Designing a nanobody against the SCP2 domain of mouse peroxisomal multifunctional enzyme type 2

This site on the SCP2 domain of mouse peroxisomal multifunctional enzyme type 2 poses a problem of mixed chemistry. Its helices present phenylalanine, isoleucine and methionine side chains, while a neighboring strand carries lysine and arginine. Burying hydrophobic groups is generally favorable, but taking water away from nearby charges and backbone groups is costly unless they find new partners.

Target sequence: SALVFGEIGRRLKSVGREVVKKANAVFEWHITKGGTVAAKWTIDLKSGSGEVYQGPAKGSADVTIIISDEDFMEVVFGKLDPQKAFFSGRLKARGNIMLSQKLQMILKDYAKL

Starting nanobody sequence: EVQLVESGGGLVQPGRSLTLSCAASGFENSDYVAGWYRQAPGKQRELVAAIFEDLKYYADSVKGRFTISRDNAKNSIYLQMNSLRPEDTALYYCAAEDDGNDGRYWGQGTQVTVSS

Backbone model:
């Protein structure tokens, strides 16, 4: 999953201002393996041109997303519909869950890799 | 503690309608994901429809025929099933996931049979 977050960060260098304007949120991701959190990543789309970094949000997150590494990769590669994942419990979201809908801009852009 | 009780299943002819109800109790508020799953004999359980706030999800096989709705005052979730087909025959389960909890809760199921 780290390569995926890195790619999102690279794309923000070219489209970040527009994405930040549309999203206006900080997303903290908990990637799990075997039911335990194996990595945390933050996609900050609230100020500037956005950034992606490893670790929990430096301030407060608007949404925390919990997903297994396997399911995350399936979503990224188009094998798992993110809305189906959310409603089936494979992707969990806490906080302002309605903001999680805005993440499809990022995931769709990445799926073009 | 969370409890989900389904009702409304039965035997109906193709093309007819049924409404399934799920009475939910034990949640502090209406900030939970609720939905309907079904399992036909010999098949895996599949998500049919789900609702969270204003967001609704439907499986492709039921779009345009099924409508999910929610009455927060009664803590009840409904599935209106129109234009029923024999392939809709299954045991239908109400499910809910608490926003602040990792647990998913299931009802006992209500049988829907669509047959001439």
């Amino acid at each position: 999953s780290a390569l995926v977050f890195g790619e999102i960060g690279r794309r923000l260098k070219s489209v970040g201002r527009e994405v930040v304007k549309k999203a206006n949120a900080v997303f903290e991701w908990h990637i799990t393996k075997g039911g335990t959190v194996a990595a945390k990543w933050t996609i900050d789309l609230k100020s500037g041109s956005g950034e992606v970094y490893q670790g929990p949000a430096k301030g407060s997150a608007d949404v925390t997303i919990i997903i297994s590494d396997e399911d995350f990769m399936e979503v990224v590669f188009g094998k798992l519909d993110p809305q189906k994942a959310f409603f089936s419990g494979r992707l969990k979201a806490r906080g302002n869950i309605m903001l999680s809908q805005k993440l499809q801009m990022i995931l769709k852009d990445y799926a073009k890799l | 503690e969370v409890q989900l009780v389904e009702s409304g299943g039965g035997l109906v002819q193709p093309g007819r309608s049924l409404t399934l109800s799920c009475a939910a109790s034990g949640f502090e508020n209406s900030d939970y994901v609720a939905g309907w799953y079904r399992q036909a004999p010999g098949k895996q359980r599949e998500l049919v429809a789900a609702i969270f706030e204003d967001l609704k999800y439907y499986a492709d096989s039921v779009k345009g025929r099924f409508t999910i709705s929610r009455d927060n005052a009664k803590n009840s979730i409904y599935l209106q099933m129109n234009s029923l087909r024999p392939e809709d025959t299954a045991l239908y389960y109400c499910a809910a996931e608490d926003d602040g909890n990792d647990g998913r809760y299931w009802g006992q199921g209500t049988q829907v049979t669509v047959s001439s």

All structures here are modeled, and the binding effects estimated from them have not been tested by experiment. Each step mutates the parent, meaning the best nanobody so far. Residues are numbered sequentially along each chain, without an antibody numbering scheme.

Step 1. V33A in CDR1, with N101E, D102S and R104H in CDR3, gives a predicted loss against the starting design. Neither nanobody has a well-defined position on the target, so contacts cannot explain the difference. The starting design remains the parent.

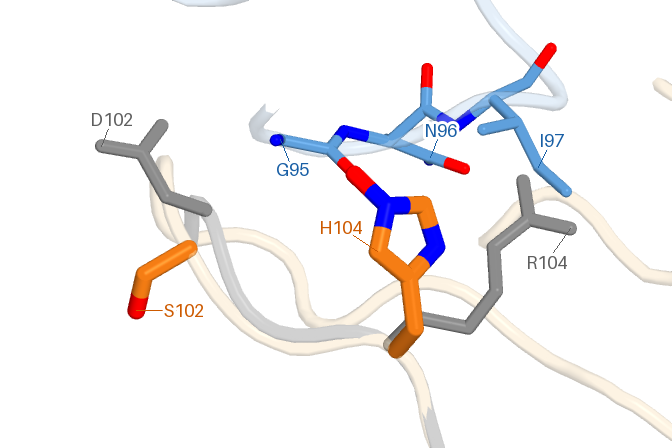
R104H and D102S near target Gly95, Asn96 and Ile97, with the parent laid onto the new pose, old side chains in gray, new ones in orange and target residues in blue. The close-ups each come from a single predicted structure, whose polar contacts are dashed; the description keeps to bonds found in a majority of the models.

Step 2. V33T and D99T are predicted to be beneficial, and both are carried forward. The nanobody now takes a defined position, with its Thr33 against target Phe86 and Phe87 and its Thr99 against target Ile97. Threonine is small and partly nonpolar, and it plausibly suits an isoleucine neighbor better than a charged aspartate does. The contributions of the two mutations cannot be separated.

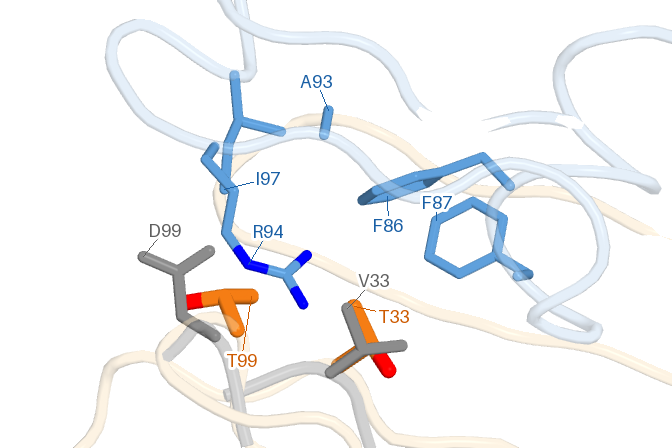
V33T and D99T with target Phe86, Phe87, Ala93, Arg94 and Ile97.

Step 3. With I51W and F52V in CDR2, the nanobody is predicted to bind far worse and has no reliable placement. In the parent, Ile51 only grazes target Phe87, whereas Phe52 lies against target Phe86, Phe87, Ile97 and Met98. Valine may be too short to cover that hydrophobic cluster, and tryptophan may crowd the loop. The parent is kept.

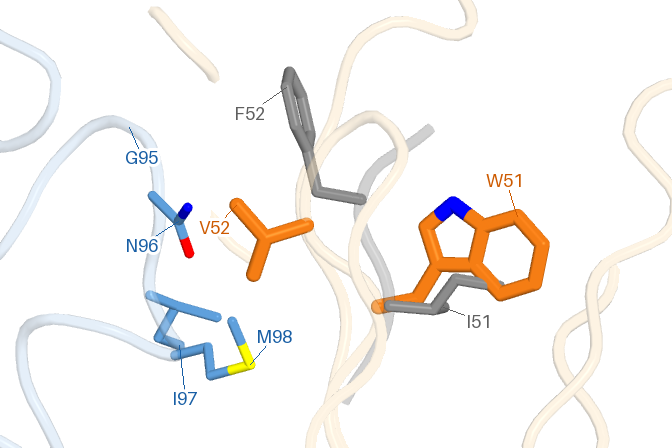
F52V and I51W near target Gly95, Asn96, Ile97 and Met98, with the parent overlaid on the new pose.

Step 4. F52Y, Y57L and G100D bring a large predicted loss and are dropped. The parent's Phe52 covers the hydrophobic cluster, its Tyr57 rests on target Lys84 and Phe87, and its Gly100 makes no lasting contact. Two CDR2 contact residues change along with a flexible CDR3 glycine, and the mutant's position is too uncertain to show which matters.

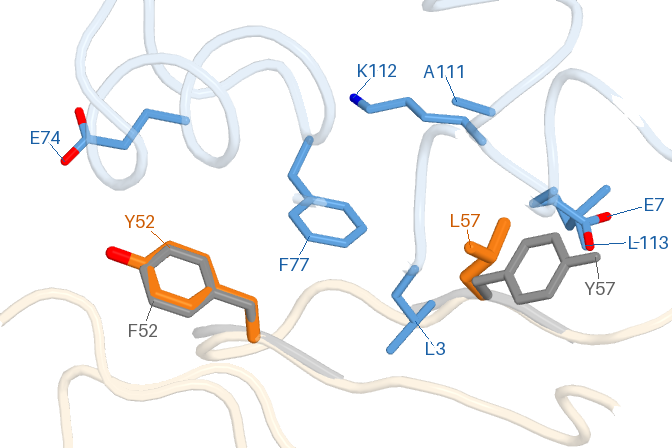
Y57L and F52Y near target Leu3, Phe77 and Leu113, with the parent overlaid on the new pose.

Step 5. E53W and R104F are predicted to be strongly deleterious, leaving no settled binding mode. The parent's Glu53 lies against target Met98, while its Arg104 touches target Ser88 and hydrogen-bonds to the backbone of target Phe87. A phenylalanine side chain cannot make that bond, and tryptophan may be too bulky at binder position 53. Neither mutation is kept.

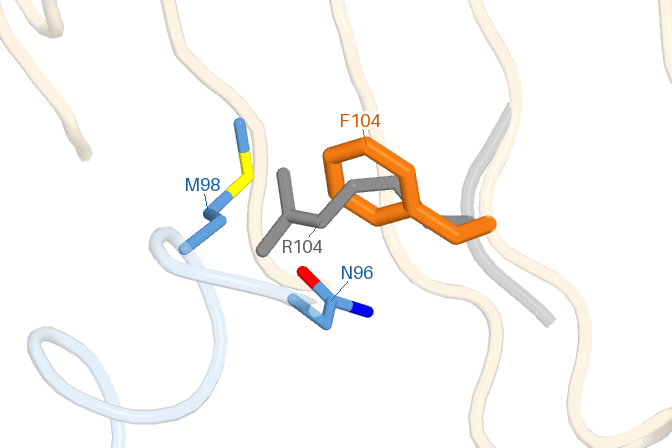
R104F near target Asn96 and Met98, with the parent overlaid on the new pose.

Step 6. Combining K56I, Y57F, D102S and R104F produces a large predicted loss, so the parent stands. Its Lys56 brushes target Gln83 and Phe87, and its Asp102 sits against target Lys92. The set removes a negative charge beside that lysine, the hydroxyl of binder Tyr57 and the hydrogen-bonding group of binder Arg104. Any of these could contribute, but no dependable complex emerges to distinguish them.

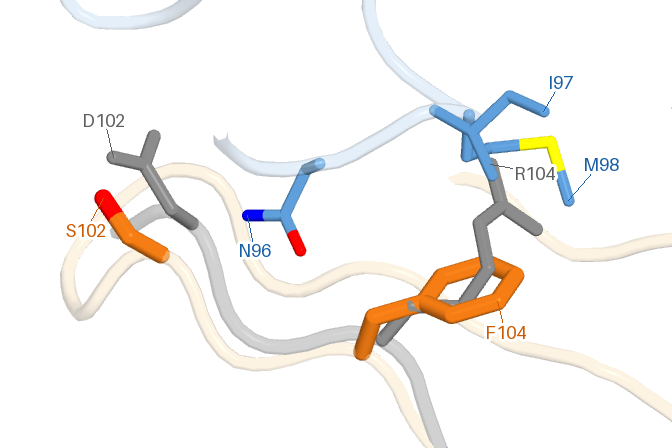
R104F and D102S near target Asn96, Ile97 and Met98, with the parent overlaid on the new pose.

Step 7. The variant carrying L55M, Y57F and R104Q is predicted to bind far worse and is discarded. The parent's Leu55, in CDR2, reaches target Gln83, Phe86, Phe87, Met98 and Gln101. Although the mutations are chemically mild, all three alter residues that meet target Phe87, which may explain why the mutant lacks a defined position.

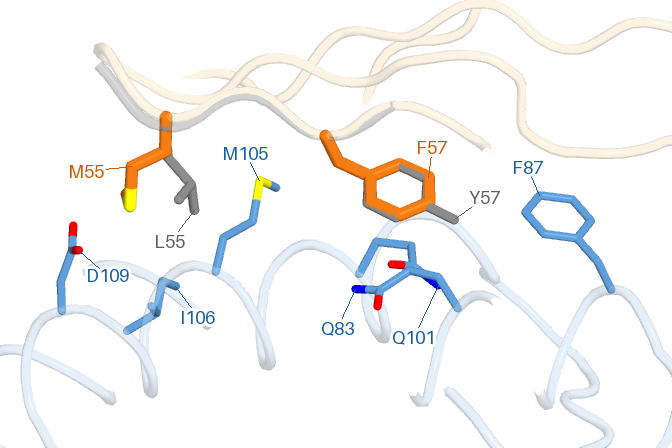
L55M and Y57F near target Gln83, Phe87 and Gln101, with the parent overlaid on the new pose.

Step 8. L55F, T99Y, D102E and R104T also give a large predicted loss, with no clear placement, and are not retained. Aromatic rings replace binder Leu55, on the hydrophobic cluster, and binder Thr99, beside target Ile97. Crowding is one possible cause, though the binder residues touching target Lys92 and Ser88 change too.

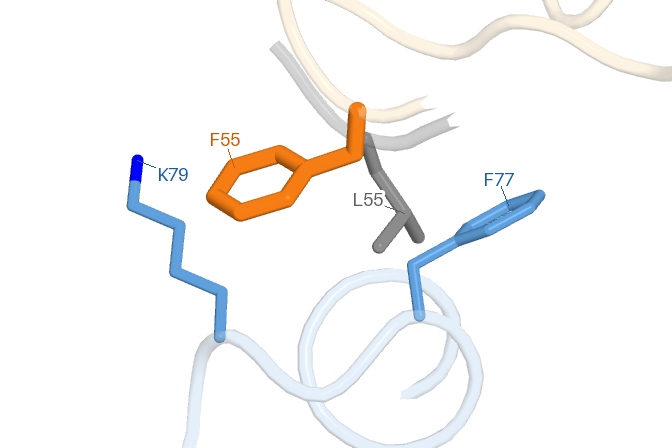
L55F near target Phe77 and Lys79, with the parent overlaid on the new pose.

Step 9. Together, L55E, Y57R and D102W are predicted to be strongly deleterious. The parent's Leu55 and Tyr57 both cover target Phe87, where charged replacements would probably be costly to bury. Tryptophan also removes the acidic neighbor of target Lys92. The mutant cannot be placed reliably, and the parent is unchanged.

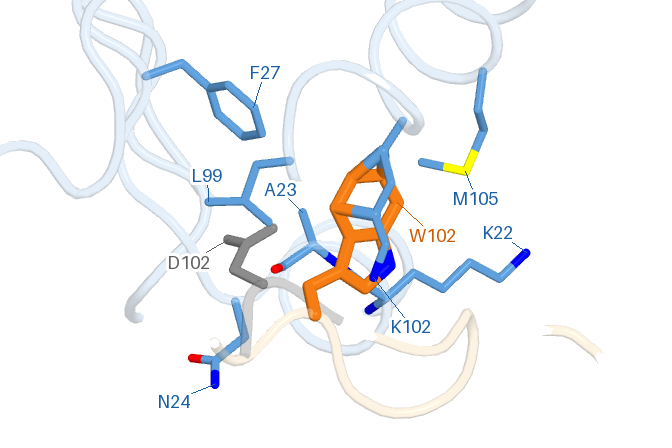
D102W near target Phe27, Leu99, Lys102 and Met105, with the parent overlaid on the new pose.

Step 10. With F52I, Y57F, E97R and D102S, the design is predicted to bind far worse and is set aside. In the parent, Glu97 of CDR3 forms a salt bridge with target Lys92, which binder Asp102 also touches. Both acids disappear along with the ring at binder position 52. The mutant has no trustworthy contacts, so the effects of charge and shape remain entangled.

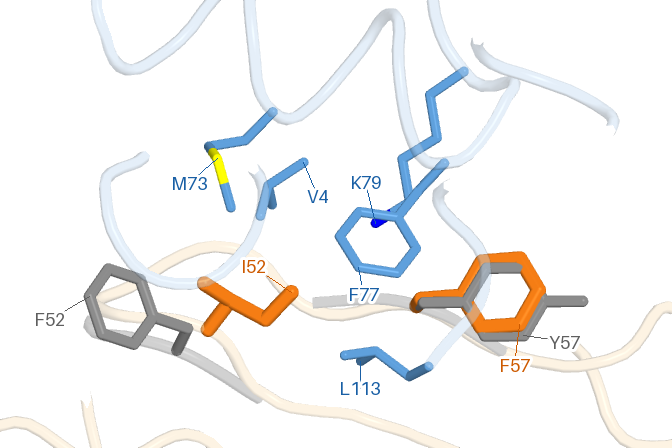
F52I and Y57F near target Val4, Met73 and Phe77, with the parent overlaid on the new pose.

Step 11. F52V, L55W and R104L lead to a large predicted loss and an unresolved binding mode. The parent's Phe52 and Leu55 share target Phe86, Phe87 and Met98. Shrinking one while enlarging the other keeps the surface hydrophobic but probably spoils its shape, and leucine cannot replace the hydrogen bond from binder Arg104. The parent is retained.

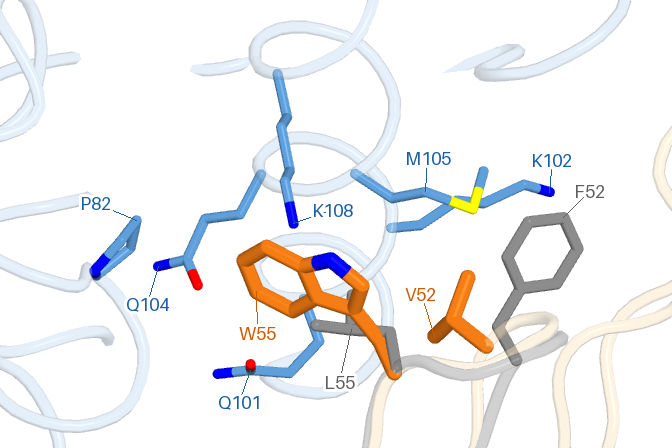
L55W and F52V near target Pro82, Gln101 and Met105, with the parent overlaid on the new pose.

Step 12. The aromatic set T33Y, A50Y and E53F is predicted to be strongly deleterious and is dropped. Binder Thr33 and Ala50 already reach target Phe87 with short side chains, and binder Glu53 meets target Met98. There may be no room for rings here, which would fit the mutant's lack of a defined position.

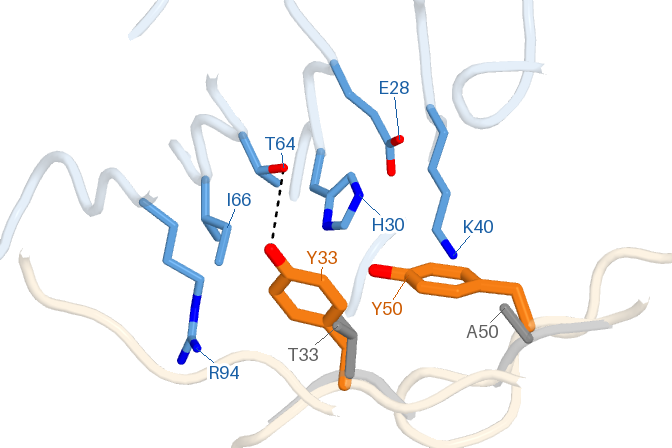
T33Y and A50Y near target Glu28, His30, Ile66 and Arg94, with the parent overlaid on the new pose.

Step 13. For F52Y, Y57L, N101S and R104Y, the result is a large predicted loss, and the parent stays. Its Asn101 only skims target Arg94, but its Phe52, Tyr57 and Arg104 all engage target Phe87. This parent may not accommodate those changes at once, although the mutant's placement is too doubtful to confirm a cause.

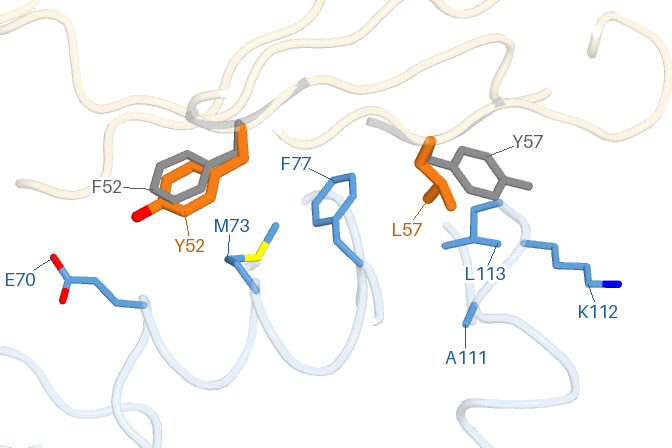
Y57L and F52Y near target Met73, Phe77 and Leu113, with the parent overlaid on the new pose.

Step 14. A nanobody with F52L, L55I and R104S is predicted to bind far worse, finds no settled position and is not kept. Relative to the parent, it gives up a flat ring on the hydrophobic cluster, changes the branching of the adjacent leucine and shortens the side chain that reaches the backbone of target Phe87. Preserving hydrophobic character in CDR2 appears insufficient in this combination.

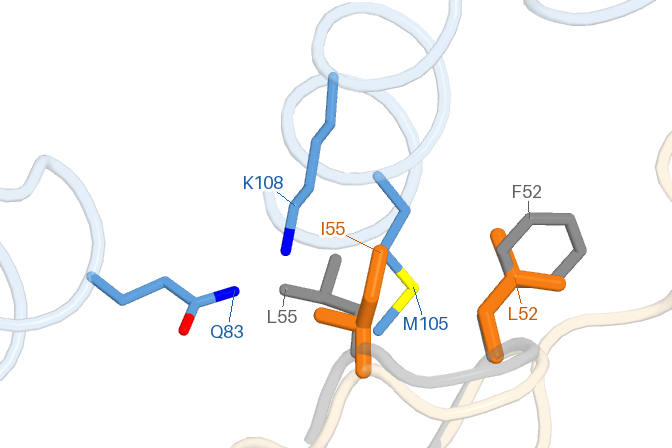
L55I and F52L near target Gln83, Met105 and Lys108, with the parent overlaid on the new pose.

Step 15. N29I, F52Y, D54S and E97R yield a predicted gain and define a new parent. Binder Tyr52 keeps the phenylalanine's contacts with target Phe86, Phe87, Ile97 and Met98. Binder Ser54 now grazes target Met98, while binder position 29 still has no lasting contact. Binder Arg97 trades the glutamate's salt bridge for contact with target Ser88 and Gly89. Elsewhere, binder Thr99 gains contact with target Phe86 and a backbone-to-backbone hydrogen bond with target Ala93, and the backbone of binder Gly100 bonds to target Arg94. Binder Leu55 loses target Gln83 and Phe86, and binder Arg104 loses its hydrogen bond. Closer pairing of CDR3 with the target strand may outweigh these losses, but no single mutation can take the credit.

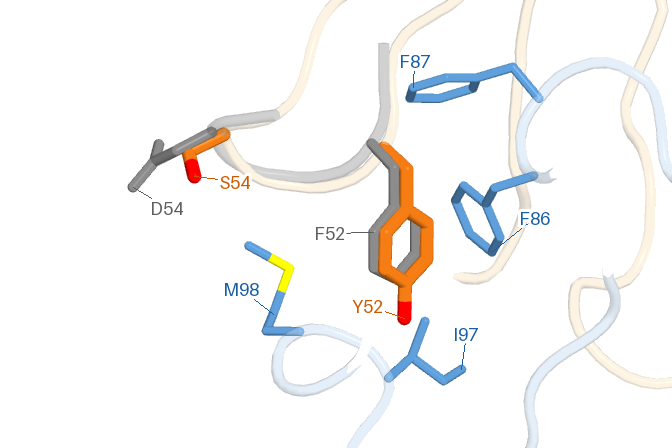
F52Y and D54S with target Phe86, Phe87, Ile97 and Met98.

Step 16. L55I, R97Y and G100Y are predicted to be strongly deleterious and are discarded. The parent's Leu55 meets target Phe87, Met98 and Gln101, its Arg97 lies on target Ser88 and Gly89, and its Gly100 backbone bonds to target Arg94. Two new rings may disturb CDR3, or isoleucine may fit poorly in CDR2. The mutant has no reliable placement to settle the question.

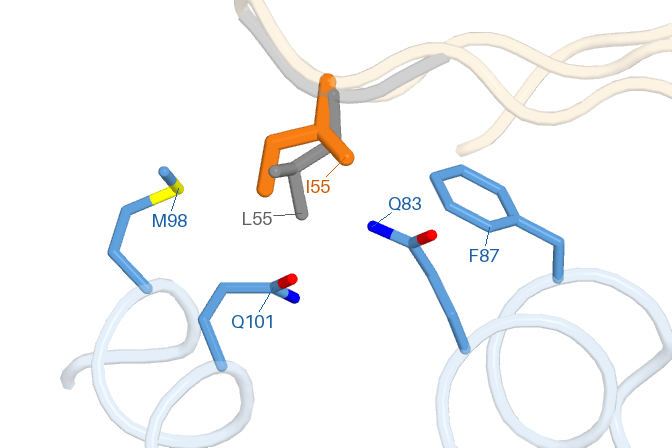
L55I with target Gln83, Phe87, Met98 and Gln101.

Step 17. With Y57L, G100D, N101S and R104Y, the nanobody is predicted to bind better and becomes the parent. Binder Leu57 keeps the tyrosine's contacts with target Lys84 and Phe87. Binder Asp100 loses the glycine's hydrogen bond and only brushes target Lys92, Ala93 and Arg94, though its charge may suit that basic strand. Binder Ser101 grazes target Lys92 just as the parent's asparagine does, and binder Tyr104 adds light contact with target Phe87 and Ser88. Binder Arg97 leaves target Gly89 and bonds to the backbone of target Phe87, while binder Leu47 loses contact with that phenylalanine. All four mutations appear in step 4 or step 13, which suggests that their value depends on the surrounding sequence.

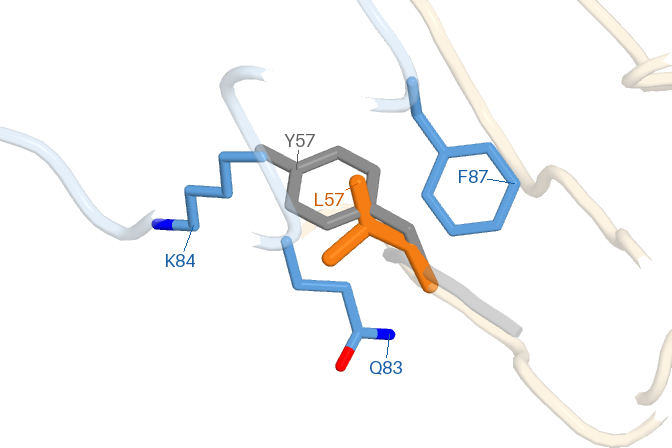
Y57L with target Gln83, Lys84 and Phe87.

Step 18. Y52F, L55M and K56I give a predicted loss and are not carried forward. Binder Phe52 retains the tyrosine's partners, binder Met55 adds target Phe86 to the leucine's, and binder Ile56 preserves a backbone hydrogen bond to target Gln83. These local contacts do not explain the loss. The cause may lie in CDR3, where Arg97 loses its bond to target Phe87 and Thr99 leaves target Ile97, although binder Asp100 settles against target Arg94.

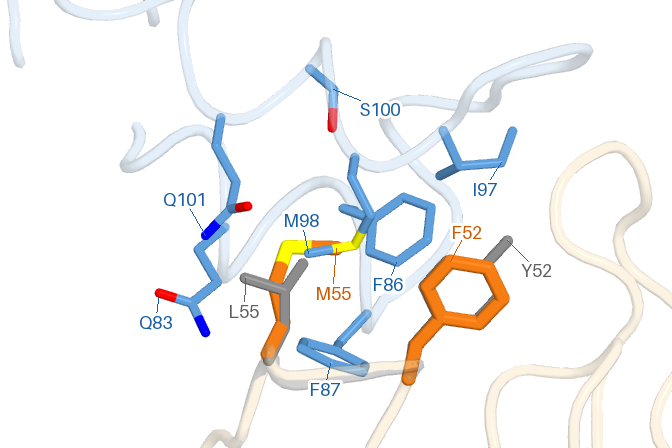
L55M and Y52F with target Gln83, Phe86, Phe87, Ile97, Met98 and Gln101.

Step 19. K56T, D98R and D102S bring a slight predicted gain and are kept. Binder Thr56 preserves the backbone bond to target Gln83, and binder position 98 has no lasting contact before or after. Binder Ser102 merely grazes target Lys92, giving up the aspartate's salt bridge. In possible compensation, binder Asp100 gains a backbone-to-backbone bond with target Ala93, and binder Arg97 regains contact with target Gly89.

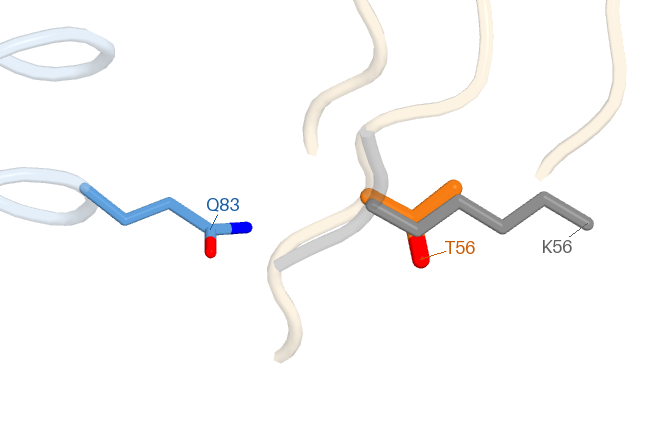
K56T with target Gln83.

The design from step 19 is the best overall. It is predicted to bind far better than the starting nanobody, though confidence in its modeled interface is only moderate. It combines the mutations of steps 2, 15, 17 and 19.

Final nanobody sequence: EVQLVESGGGLVQPGRSLTLSCAASGFEISDYTAGWYRQAPGKQRELVAAIYESLTLYADSVKGRFTISRDNAKNSIYLQMNSLRPEDTALYYCAARRTDSSGYYWGQGTQVTVSS

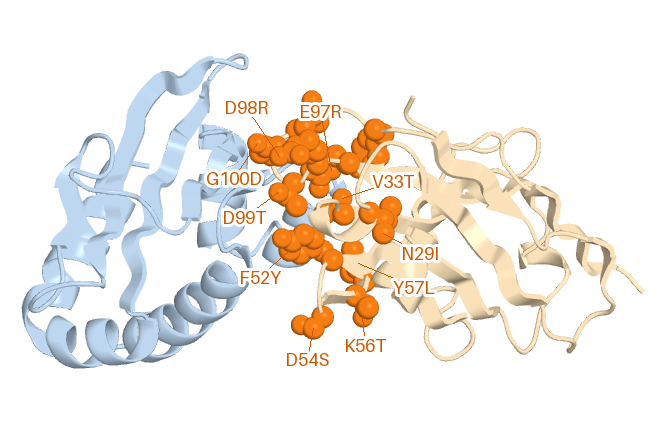
The whole final complex, with the target in pale blue, the binder in pale orange and side chains that differ from the start as orange spheres.

The predictions favor a binder that closely covers target Phe86, Phe87, Ile97 and Met98. On the nanobody, this means an aromatic ring at position 52, small side chains at Thr33, Ala50 and Thr99, and leucine at 55, with Glu53 resting against target Met98. At binder position 57, either leucine or tyrosine can cover target Lys84 and Phe87, depending on the rest of the sequence.

Around this core, the favored design relies on hydrogen bonds involving backbone groups. Binder Thr99 and Asp100 pair with target Ala93, binder Arg97 and Tyr104 reach the target backbone from Phe86 to Ser88, and the backbone of binder Thr56 bonds to target Gln83. Salt bridges to target Lys92 appear dispensable, since two predicted gains each give one up.

The predictions disfavor combinations that put an aliphatic residue at binder position 52, replace Leu55, introduce charges at 55 and 57, or add rings at 33, 50, 53 or 99. Every step changes several residues, so these preferences are inferences about combinations, and a mutation from a disfavored set may still suit a different parent.